A protein surface that mixes arginines with greasy side chains poses two chemical problems at once. Its charged groups need polar partners to replace the water they lose, while its hydrocarbon needs a close, nonpolar cover. The site considered here, on holo-ACP synthase from Faecalibaculum rodentium, is such a surface, and the binder is a nanobody (VHH). The structures and binding effects that follow all come from computer prediction, and none has been measured.

Target sequence: MIEGTGCDLVRISRIDRYLDQLETRILSQADRRLAAGFSRKRRLEFAAGRFALKESLVKAFHGTRTAGSFLIETGESGQPVVVGERLRISCSVSHDGEYAMAWVVVES

Starting nanobody: QVQLVESGGGLVQAGGSLRLSCAVSGRISSDYIVGWFRQAPGKEREFVAGIDLGDDTTYVADSAKGRFTISRDNAKNSVYLQMDSLKPEDTALYYCAAVNLFDLLRSDDPNDFDYWGQGTQVTVSS

Predicted structure:
Amino acid sequence: MIEGTGCDLVRISRIDRYLDQLETRILSQADRRLAAGFSRKRRLEFAAGRFALKESLVKAFHGTRTAGSFLIETGESGQPVVVGERLRISCSVSHDGEYAMAWVVVES
Amino acid sequence: QVQLVESGGGLVQAGGSLRLSCAVSGRISSDYIVGWFRQAPGKEREFVAGIDLGDDTTYVADSAKGRFTISRDNAKNSVYLQMDSLKPEDTALYYCAAVNLFDLLRSDDPNDFDYWGQGTQVTVSS
Repeated sequence: MIEGTGCDLVRISRIDRYLDQLETRILSQADRRLAAGFSRKRRLEFAAGRFALKESLVKAFHGTRTAGSFLIETGESGQPVVVGERLRISCSVSHDGEYAMAWVVVES
Repeated sequence: QVQLVESGGGLVQAGGSLRLSCAVSGRISSDYIVGWFRQAPGKEREFVAGIDLGDDTTYVADSAKGRFTISRDNAKNSVYLQMDSLKPEDTALYYCAAVNLFDLLRSDDPNDFDYWGQGTQVTVSS
């Protein structure tokens, strides 16, 4: 049974000034280490994607959870994985240079 | 809510210095960025500098780098803009502003801060 869905769209240029702060507040420790090896362009895309994903999760849980309560890691294929949740969470992130988008489905 | 009161503006000759102060009161948290904007007559308001209240990370616009320094006094809940090597082009009304970082990132406008002061005039003569 689908318990909720969410999506969010983030303009990547918007986060440029605040990239370091966003990374600190949004990324897991492991993802911060991963992103440290990226070019700035890829760091922006990665952080924007994670921000969009956390916003999508808040929507999918109907505002009953905060963005900080979700832990997102990077899977072996480079995909985002929401960890530590009882419900089944499927998600995807995409970007095209100007925007990052995330989509989430939460199932019981 | 949050109130912001600027002071320290005035008239100064080119090459001189001024220090602007922003007294911050009300419900403000470590998730806020406090910054300075300026607006000259007939121009759009522009970001000058900002400081993250959570970790004191600073942001300075390219037009102000090397000349302006932003800082804060935790005990006085005040944010300062030290302006050195002032130029006539720096003449503007300077505003203190505050925003919750996530509100800013959700906005279509990266300069859409939640709270604004009344502004303090800086005039640089040559």

Residues are numbered sequentially along each chain, not by an antibody scheme. The target presents Arg14, Ile15, Gln21, Leu22, Arg25, Ile26 and Phe51 on helices and Arg17 and Tyr18 on a loop, with Glu55 nearby. The nanobody meets them mainly with its three binding loops, CDR1, CDR2 and CDR3. Every mutation is in the nanobody. Each mutant is made from and compared with the baseline, the best design so far, which at first is the starting sequence.

## Mutant 1: positions 104 and 106

With Leu104→Pro and Arg106→Lys, both in CDR3, the mutant ranks worse than the baseline. Leu104 normally rests against the target's Tyr18, while Arg106 makes a backbone hydrogen bond with Arg14 and a salt bridge with Glu55. The mutant cannot be placed reliably, so its contacts are unknown. Lysine keeps the charge, whereas proline restricts the backbone, making it the likelier suspect.

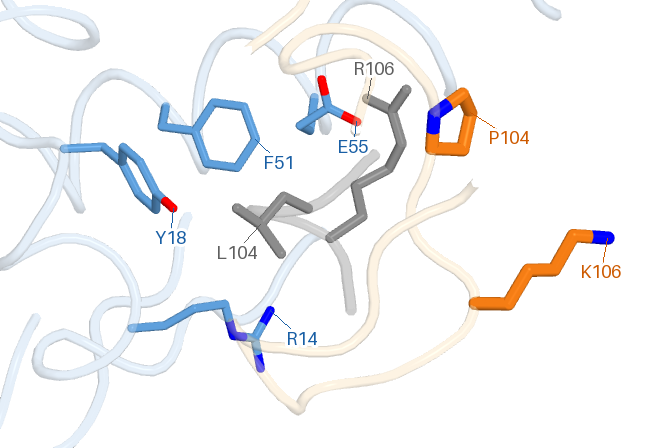
Leu104→Pro and Arg106→Lys overlaid on the baseline pose near Arg14, Tyr18, Phe51 and Glu55, with old side chains gray, new ones orange and target residues blue. These views use one predicted model apiece and draw its polar contacts as dashes; the text goes by what most predictions agree on, which may be fewer bonds.

## Mutant 2: positions 31 and 108

Asp31→Glu in CDR1 and Asp108→Gly in CDR3 leave the ranking about where it was. The aspartates' salt bridges, to the target's Arg25 and Arg14 respectively, give way to backbone hydrogen bonds with the same arginines. The binder's Pro110 gains a backbone hydrogen bond with Arg17, while its Tyr59 loses a hydrogen bond to Gln21. Gains and losses may cancel, and the baseline stays.

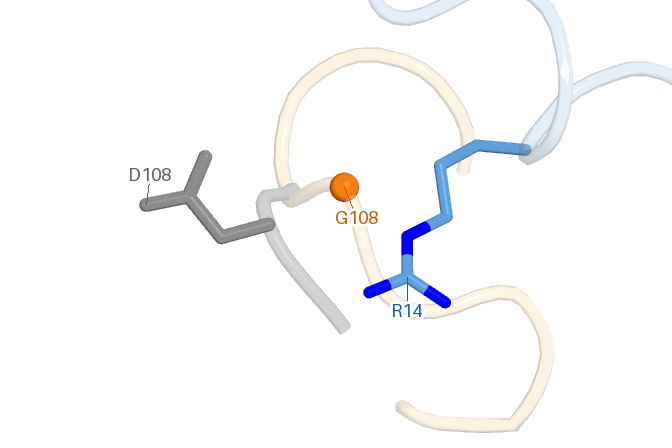
Asp108→Gly beside the target's Arg14.

## Mutant 3: positions 104 and 111

The CDR3 pair Leu104→Val and Asn111→Trp scores level with the baseline and is not kept. Valine is a shorter hydrophobic substitute for the leucine against the target's Tyr18, and Asn111 only grazes Arg17. No dependable pose emerges, so contacts cannot explain the tie.

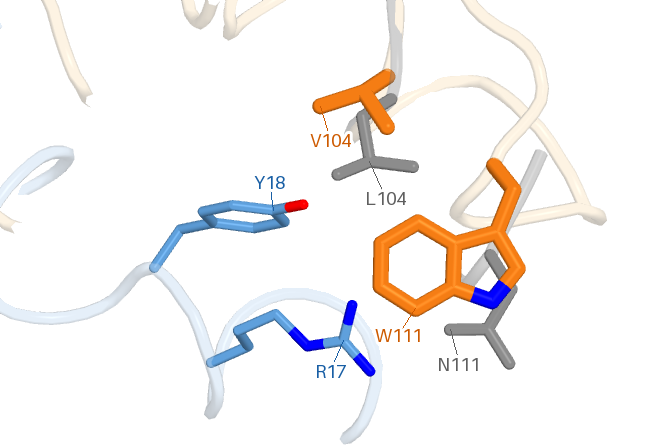
Leu104→Val and Asn111→Trp with the target's Arg17 and Tyr18.

## Mutant 4: positions 52 and 101

Combining Asp52→Tyr in CDR2 with Leu101→Ile in CDR3 makes no real difference to the ranking. Tyr52 still lies against the target's Gln21 but cannot form aspartate's salt bridge with Arg25. Ile101 keeps Tyr18 and trades Gln21 and Arg25 for Leu22, and the binder's Ser30 loses its backbone hydrogen bond with Arg25. New nonpolar packing may offset the polar losses. The baseline is unchanged.

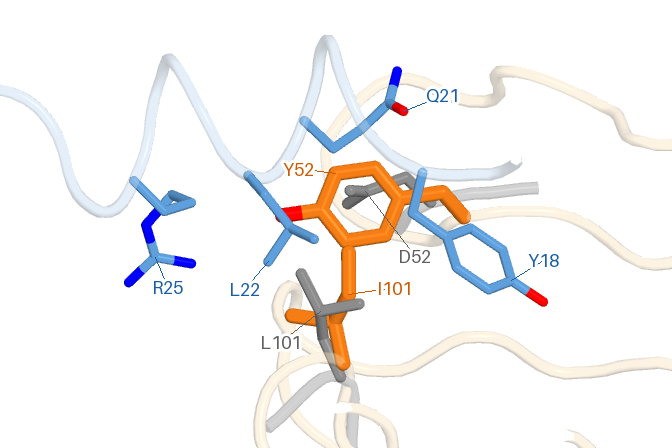
Asp52→Tyr and Leu101→Ile among the target's Tyr18, Gln21, Leu22 and Arg25.

## Mutant 5: positions 105 and 113

Leu105→Asn with Phe113→Asp, both in CDR3, underperforms the baseline in silico. Leu105 covers the target's Ile15, Leu22 and Phe51 and makes a backbone hydrogen bond with Arg14, whereas Phe113 only brushes Tyr18. The new pose is uncertain, but an amide would find few hydrogen-bond partners in that greasy patch. Aspartate at 113 may add its own cost.

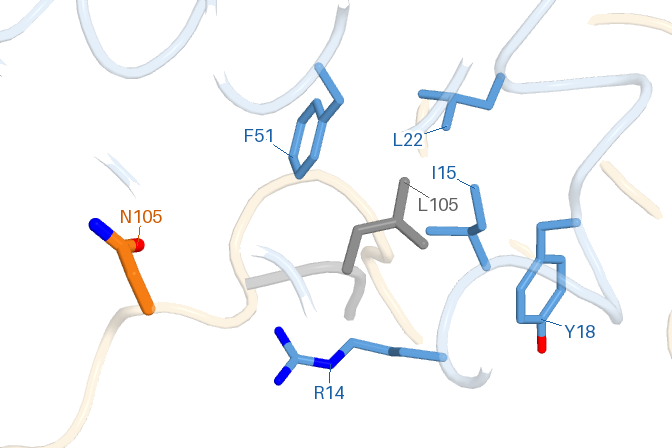
Leu105→Asn overlaid on the baseline pose, with the target's Arg14, Ile15, Tyr18, Leu22 and Phe51.

## Mutant 6: positions 30 and 107

A mutant carrying Ser30→Trp in CDR1 and Ser107→Gln in CDR3 scores below the baseline. The serines make backbone hydrogen bonds with the target's Arg25 and Arg14 respectively. Such bonds can survive a change of side chain, provided the loop keeps its shape. Tryptophan's bulk might disturb that shape, though there is no trustworthy pose to check.

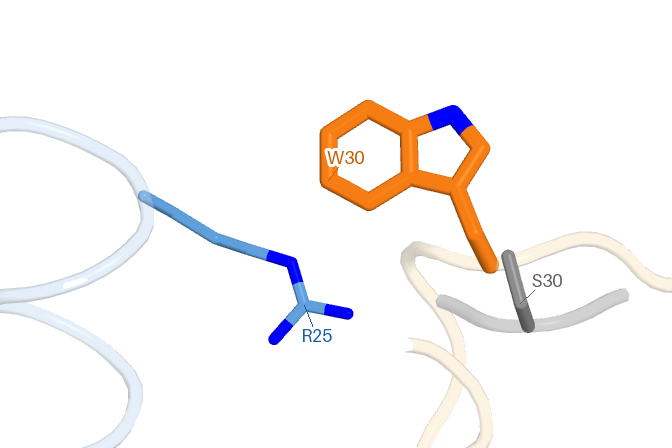
Ser30→Trp beside the target's Arg25.

## Mutant 7: positions 31 and 106

After Asp31→Arg and Arg106→Ser, the design ranks worse. Both original residues form salt bridges, Asp31 with the target's Arg25 and Arg106 with Glu55. The mutant's position is unresolved, but in the old arrangement one mutation would set like charges together and the other would leave Glu55 unpaired. Either could account for the drop.

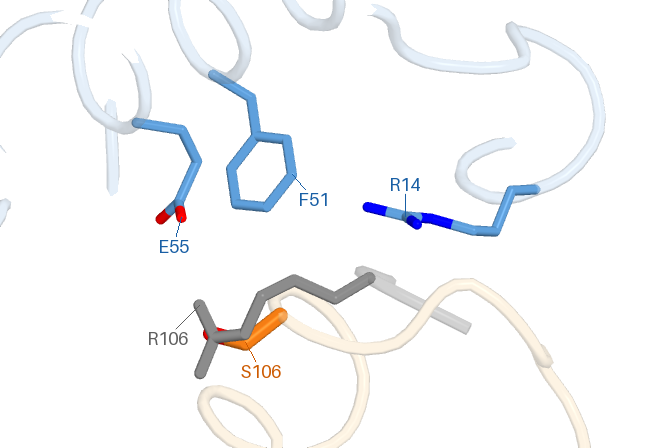
Arg106→Ser with the target's Arg14, Phe51 and Glu55.

## Mutant 8: positions 106 and 113

Arg106→Val and Phe113→Lys together score below the baseline. Valine has neither the reach nor the charge to pair with the target's Glu55, and lysine puts a charge where phenylalanine skims Tyr18. With no reliable pose, the lost salt bridge is only a plausible cause.

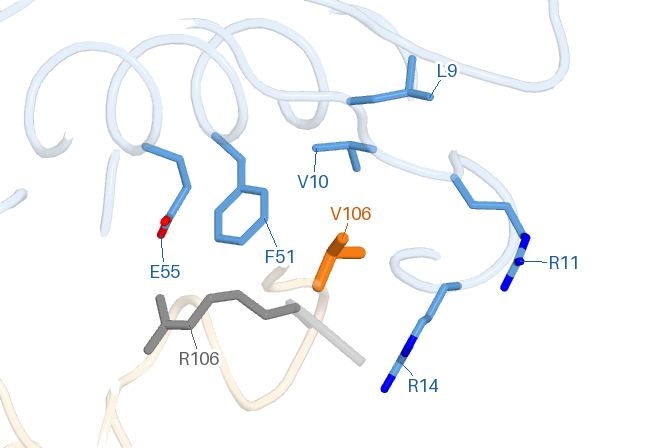
Arg106→Val among target residues including Arg11, Arg14, Phe51 and Glu55.

## Mutant 9: positions 105 and 111

Pairing Leu105→Thr with Asn111→Trp gives a mutant that underperforms in silico. It cannot be docked convincingly, but Trp111, at the fringe near the target's Arg17, also appears in the neutral mutant 3. Suspicion therefore falls on threonine, probably too short and polar to replace leucine against Ile15, Leu22 and Phe51.

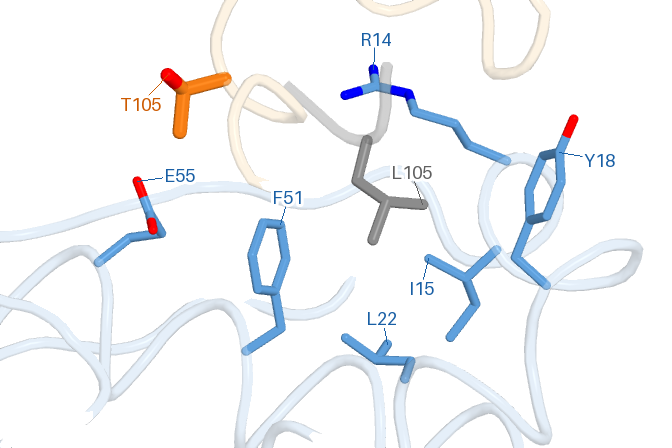
Leu105→Thr overlaid on the baseline pose, facing target residues including Ile15, Leu22 and Phe51.

## Mutant 10: positions 30 and 101

The mutant with Ser30→Thr and Leu101→Asn ranks worse than the baseline. Ser30 has its backbone hydrogen bond with the target's Arg25, and Leu101 nestles against Tyr18, Gln21 and Arg25. No clear pose results. Threonine is the milder change, and isoleucine at 101 is tolerated in mutant 4, so lost hydrophobic character there is a reasonable guess.

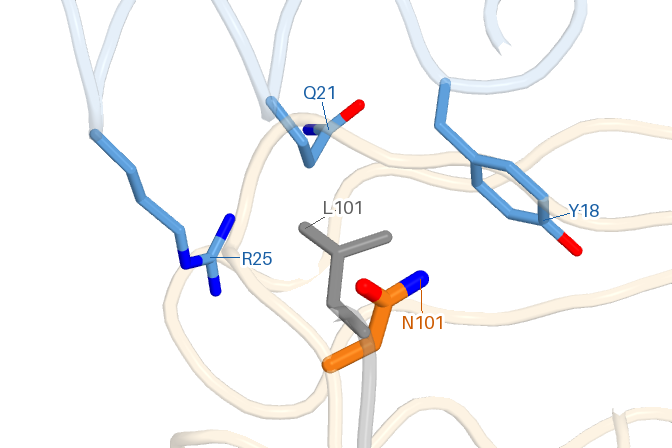
Leu101→Asn overlaid on the baseline pose, with the target's Tyr18, Gln21 and Arg25.

## Mutant 11: positions 33 and 104

Ile33→Trp in CDR1 and Leu104→Asp in CDR3 bring the score below the baseline. Both original side chains press on the target's Tyr18. Tryptophan may crowd the ring, and aspartate would be costly to strip of water beside it, but the pose is too uncertain to separate these ideas.

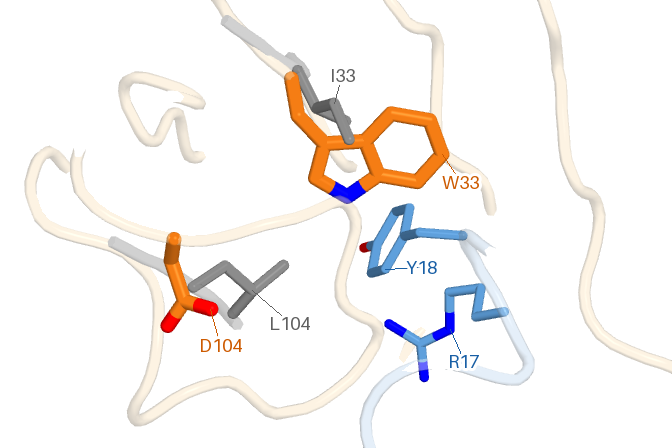
Ile33→Trp and Leu104→Asp overlaid on the baseline pose, near the target's Arg17 and Tyr18.

## Mutant 12: positions 59 and 106

With Tyr59→Phe in CDR2 and Arg106→Lys in CDR3, the mutant ranks better and becomes the baseline. Phe59 gives up the hydrogen bond to the target's Gln21 but still packs against Arg17, Tyr18 and Gln21. Lys106 loses the backbone bond with Arg14, keeps the salt bridge to Glu55 and now lies against that residue too. The binder's Phe102 also reaches Leu22.

Closer packing may explain the gain, though neither mutation can be credited alone. Lysine's presence here strengthens the case against proline in mutant 1.

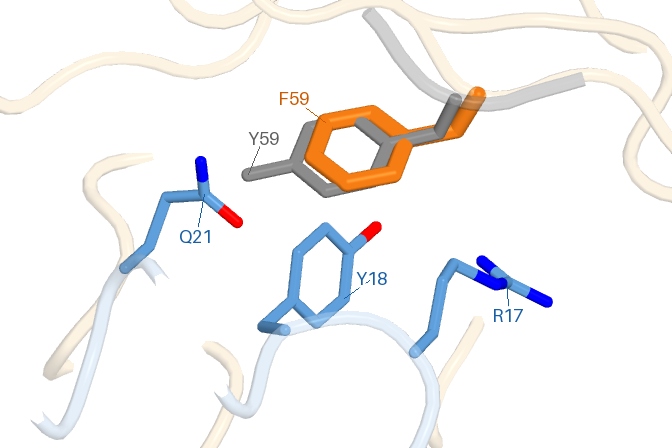
Tyr59→Phe with the target's Arg17, Tyr18 and Gln21.

## Mutant 13: positions 31 and 102

Asp31→Pro plus Phe102→Ser underperforms the new baseline in silico. Asp31 pairs with the target's Arg25, and Phe102 in CDR3 spreads over Leu22, Arg25 and Ile26. Proline carries no charge and serine cannot cover that surface, so both are plausible causes, although the mutant has no credible pose.

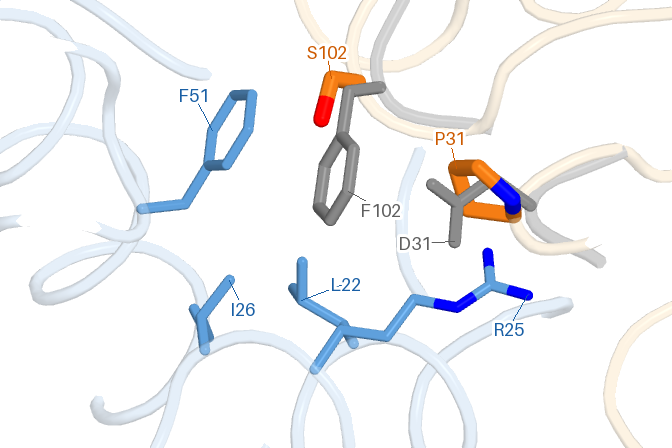
Asp31→Pro and Phe102→Ser near the target's Leu22, Arg25, Ile26 and Phe51.

## Mutant 14: positions 104 and 113

Leu104→Tyr and Phe113→Ile yield a design that ranks worse. Tyr104 stays against the target's Tyr18 and adds a backbone hydrogen bond with Arg14, while Ile113 loses phenylalanine's faint touch on Tyr18. In CDR1, Asp31 loses its salt bridge with Arg25. The larger ring may shift the binder, or Phe113 may help support CDR3; a local gain need not improve the whole interface.

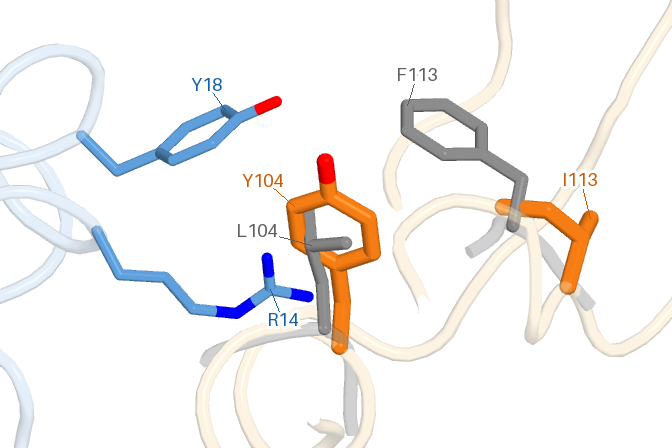
Leu104→Tyr and Phe113→Ile with the target's Arg14 and Tyr18.

## Mutant 15: positions 106 and 113

The combination of Lys106→Tyr and Phe113→Trp scores below the baseline, and its placement is unclear. Tyrosine cannot replace lysine's salt bridge with the target's Glu55, and tryptophan adds bulk near Tyr18. Every uncharged replacement at 106 accompanies a drop, but so does every replacement of Phe113, leaving the blame undivided.

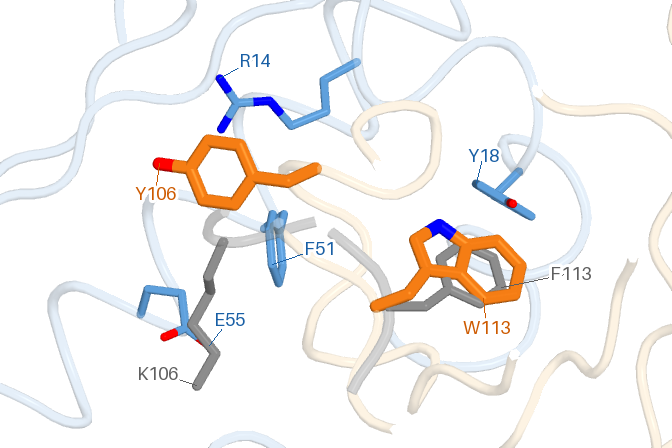
Lys106→Tyr and Phe113→Trp overlaid on the baseline pose, near the target's Arg14, Tyr18, Phe51 and Glu55.

## Mutant 16: positions 52 and 110

Asp52→Val in CDR2 with Pro110→Glu in CDR3 outperforms the baseline in silico by a wide margin, and both are carried forward. Val52 keeps the packing on the target's Gln21 and gives up the salt bridge with Arg25. Glu110 forms a salt bridge with Arg17, which proline hardly reached. The binder's framework Phe47 leaves Arg17, and its Phe59 leaves Gln21.

A charged partner for Arg17 is an attractive explanation, but valine may also be cheaper to bury than aspartate, and their shares are unknown.

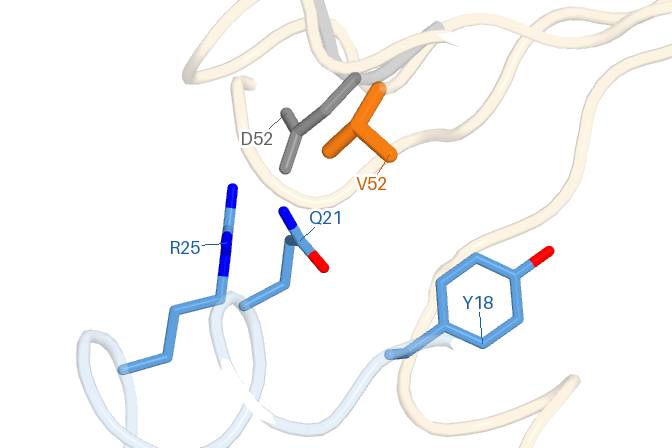
Asp52→Val with the target's Tyr18, Gln21 and Arg25.

## Mutant 17: positions 52 and 110

With Val52→Glu and Glu110→Arg, the mutant ranks far worse. It has no believable pose, but arginine at 110 would turn the attraction to the target's Arg17 into repulsion, and glutamate would return a charge to the spot against Gln21. This fits the reading of mutant 16, again without separating the positions.

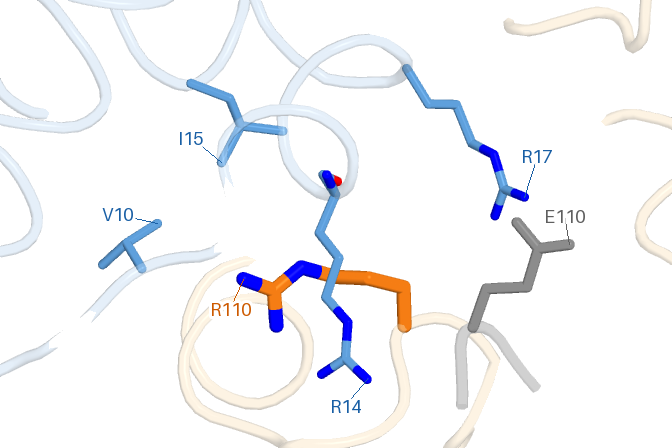
Glu110→Arg near the target's Val10, Arg14, Ile15 and Arg17.

## Mutant 18: positions 107 and 108

Ser107→Lys and Asp108→Pro, neighbors in CDR3, score above the baseline and are kept. Lys107 retains serine's backbone hydrogen bond with the target's Arg14. Asp108 by now scarcely meets Arg14, and neither does Pro108. The contacts do not explain the gain, though proline might stiffen the loop in a useful shape.

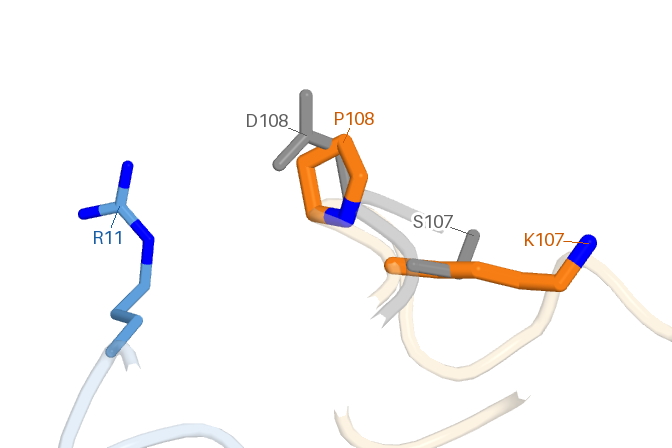
Ser107→Lys and Asp108→Pro near the target's Arg11.

## Mutant 19: positions 107 and 109

Lys107→Arg with Asp109→Tyr, both in CDR3, ranks about the same, so the baseline stands. The backbone hydrogen bond from 107 to the target's Arg14 persists, and position 109 remains at the edge of that arginine. The binder's Asp55 swaps a salt bridge with Arg25 for a hydrogen bond to Gln21. The mutated side chains seem to have little direct hold on the target.

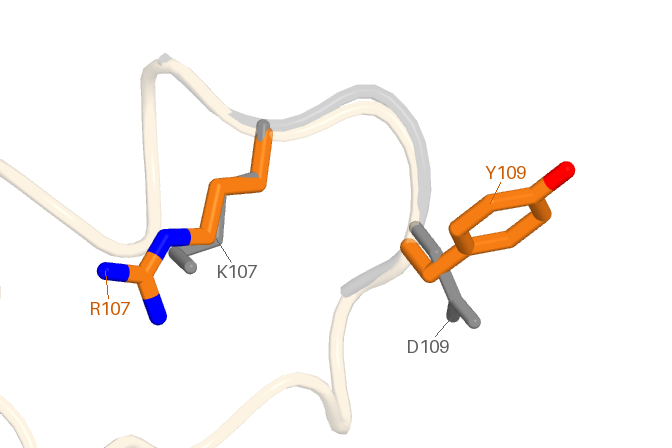
Lys107→Arg and Asp109→Tyr, with no target residue close enough to be drawn.

## The resulting design and its interface

The best design overall is mutant 18, carrying Asp52→Val, Tyr59→Phe, Arg106→Lys, Ser107→Lys, Asp108→Pro and Pro110→Glu. It ranks far better than the starting nanobody, and its interface is predicted with confidence.

Final nanobody: QVQLVESGGGLVQAGGSLRLSCAVSGRISSDYIVGWFRQAPGKEREFVAGIVLGDDTTFVADSAKGRFTISRDNAKNSVYLQMDSLKPEDTALYYCAAVNLFDLLKKPDENDFDYWGQGTQVTVSS

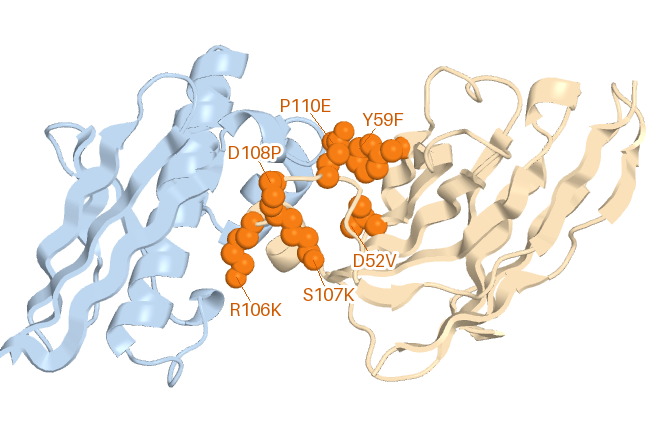
The final complex, with the target pale blue, the binder pale orange and side chains that differ from the start as orange spheres.

Because mutations come in pairs, advice about any single position is an inference. The predictions favor a hydrophobic center: the binder's Phe102 and Leu105 cover the target's Ile15, Leu22, Ile26 and Phe51 between them, while Ile33, Phe59, Leu101, Leu104 and Leu105 surround Tyr18. Against the target's Gln21, they favor a compact, nonpolar Val52, with the binder's Thr57 supplying a hydrogen bond.

Around this center, they favor acidic partners for the target's arginines: Glu110 for Arg17, and Asp31 and Asp55 for Arg25. Arg14 is held through backbone hydrogen bonds with binder positions 104 and 107, with proline accepted at 108. A long, positive side chain is preferred at 106, although in the final model Lys106 lies against Phe51 and no longer shows the Glu55 salt bridge.

The predictions argue against polar residues at binder positions 101, 102 and 105, against proline, aspartate or tyrosine at 104, and against tryptophan at 30 or 33. They also suggest leaving Phe113 alone and keeping positive charges away from 31 and 110, where they would face the target's arginines.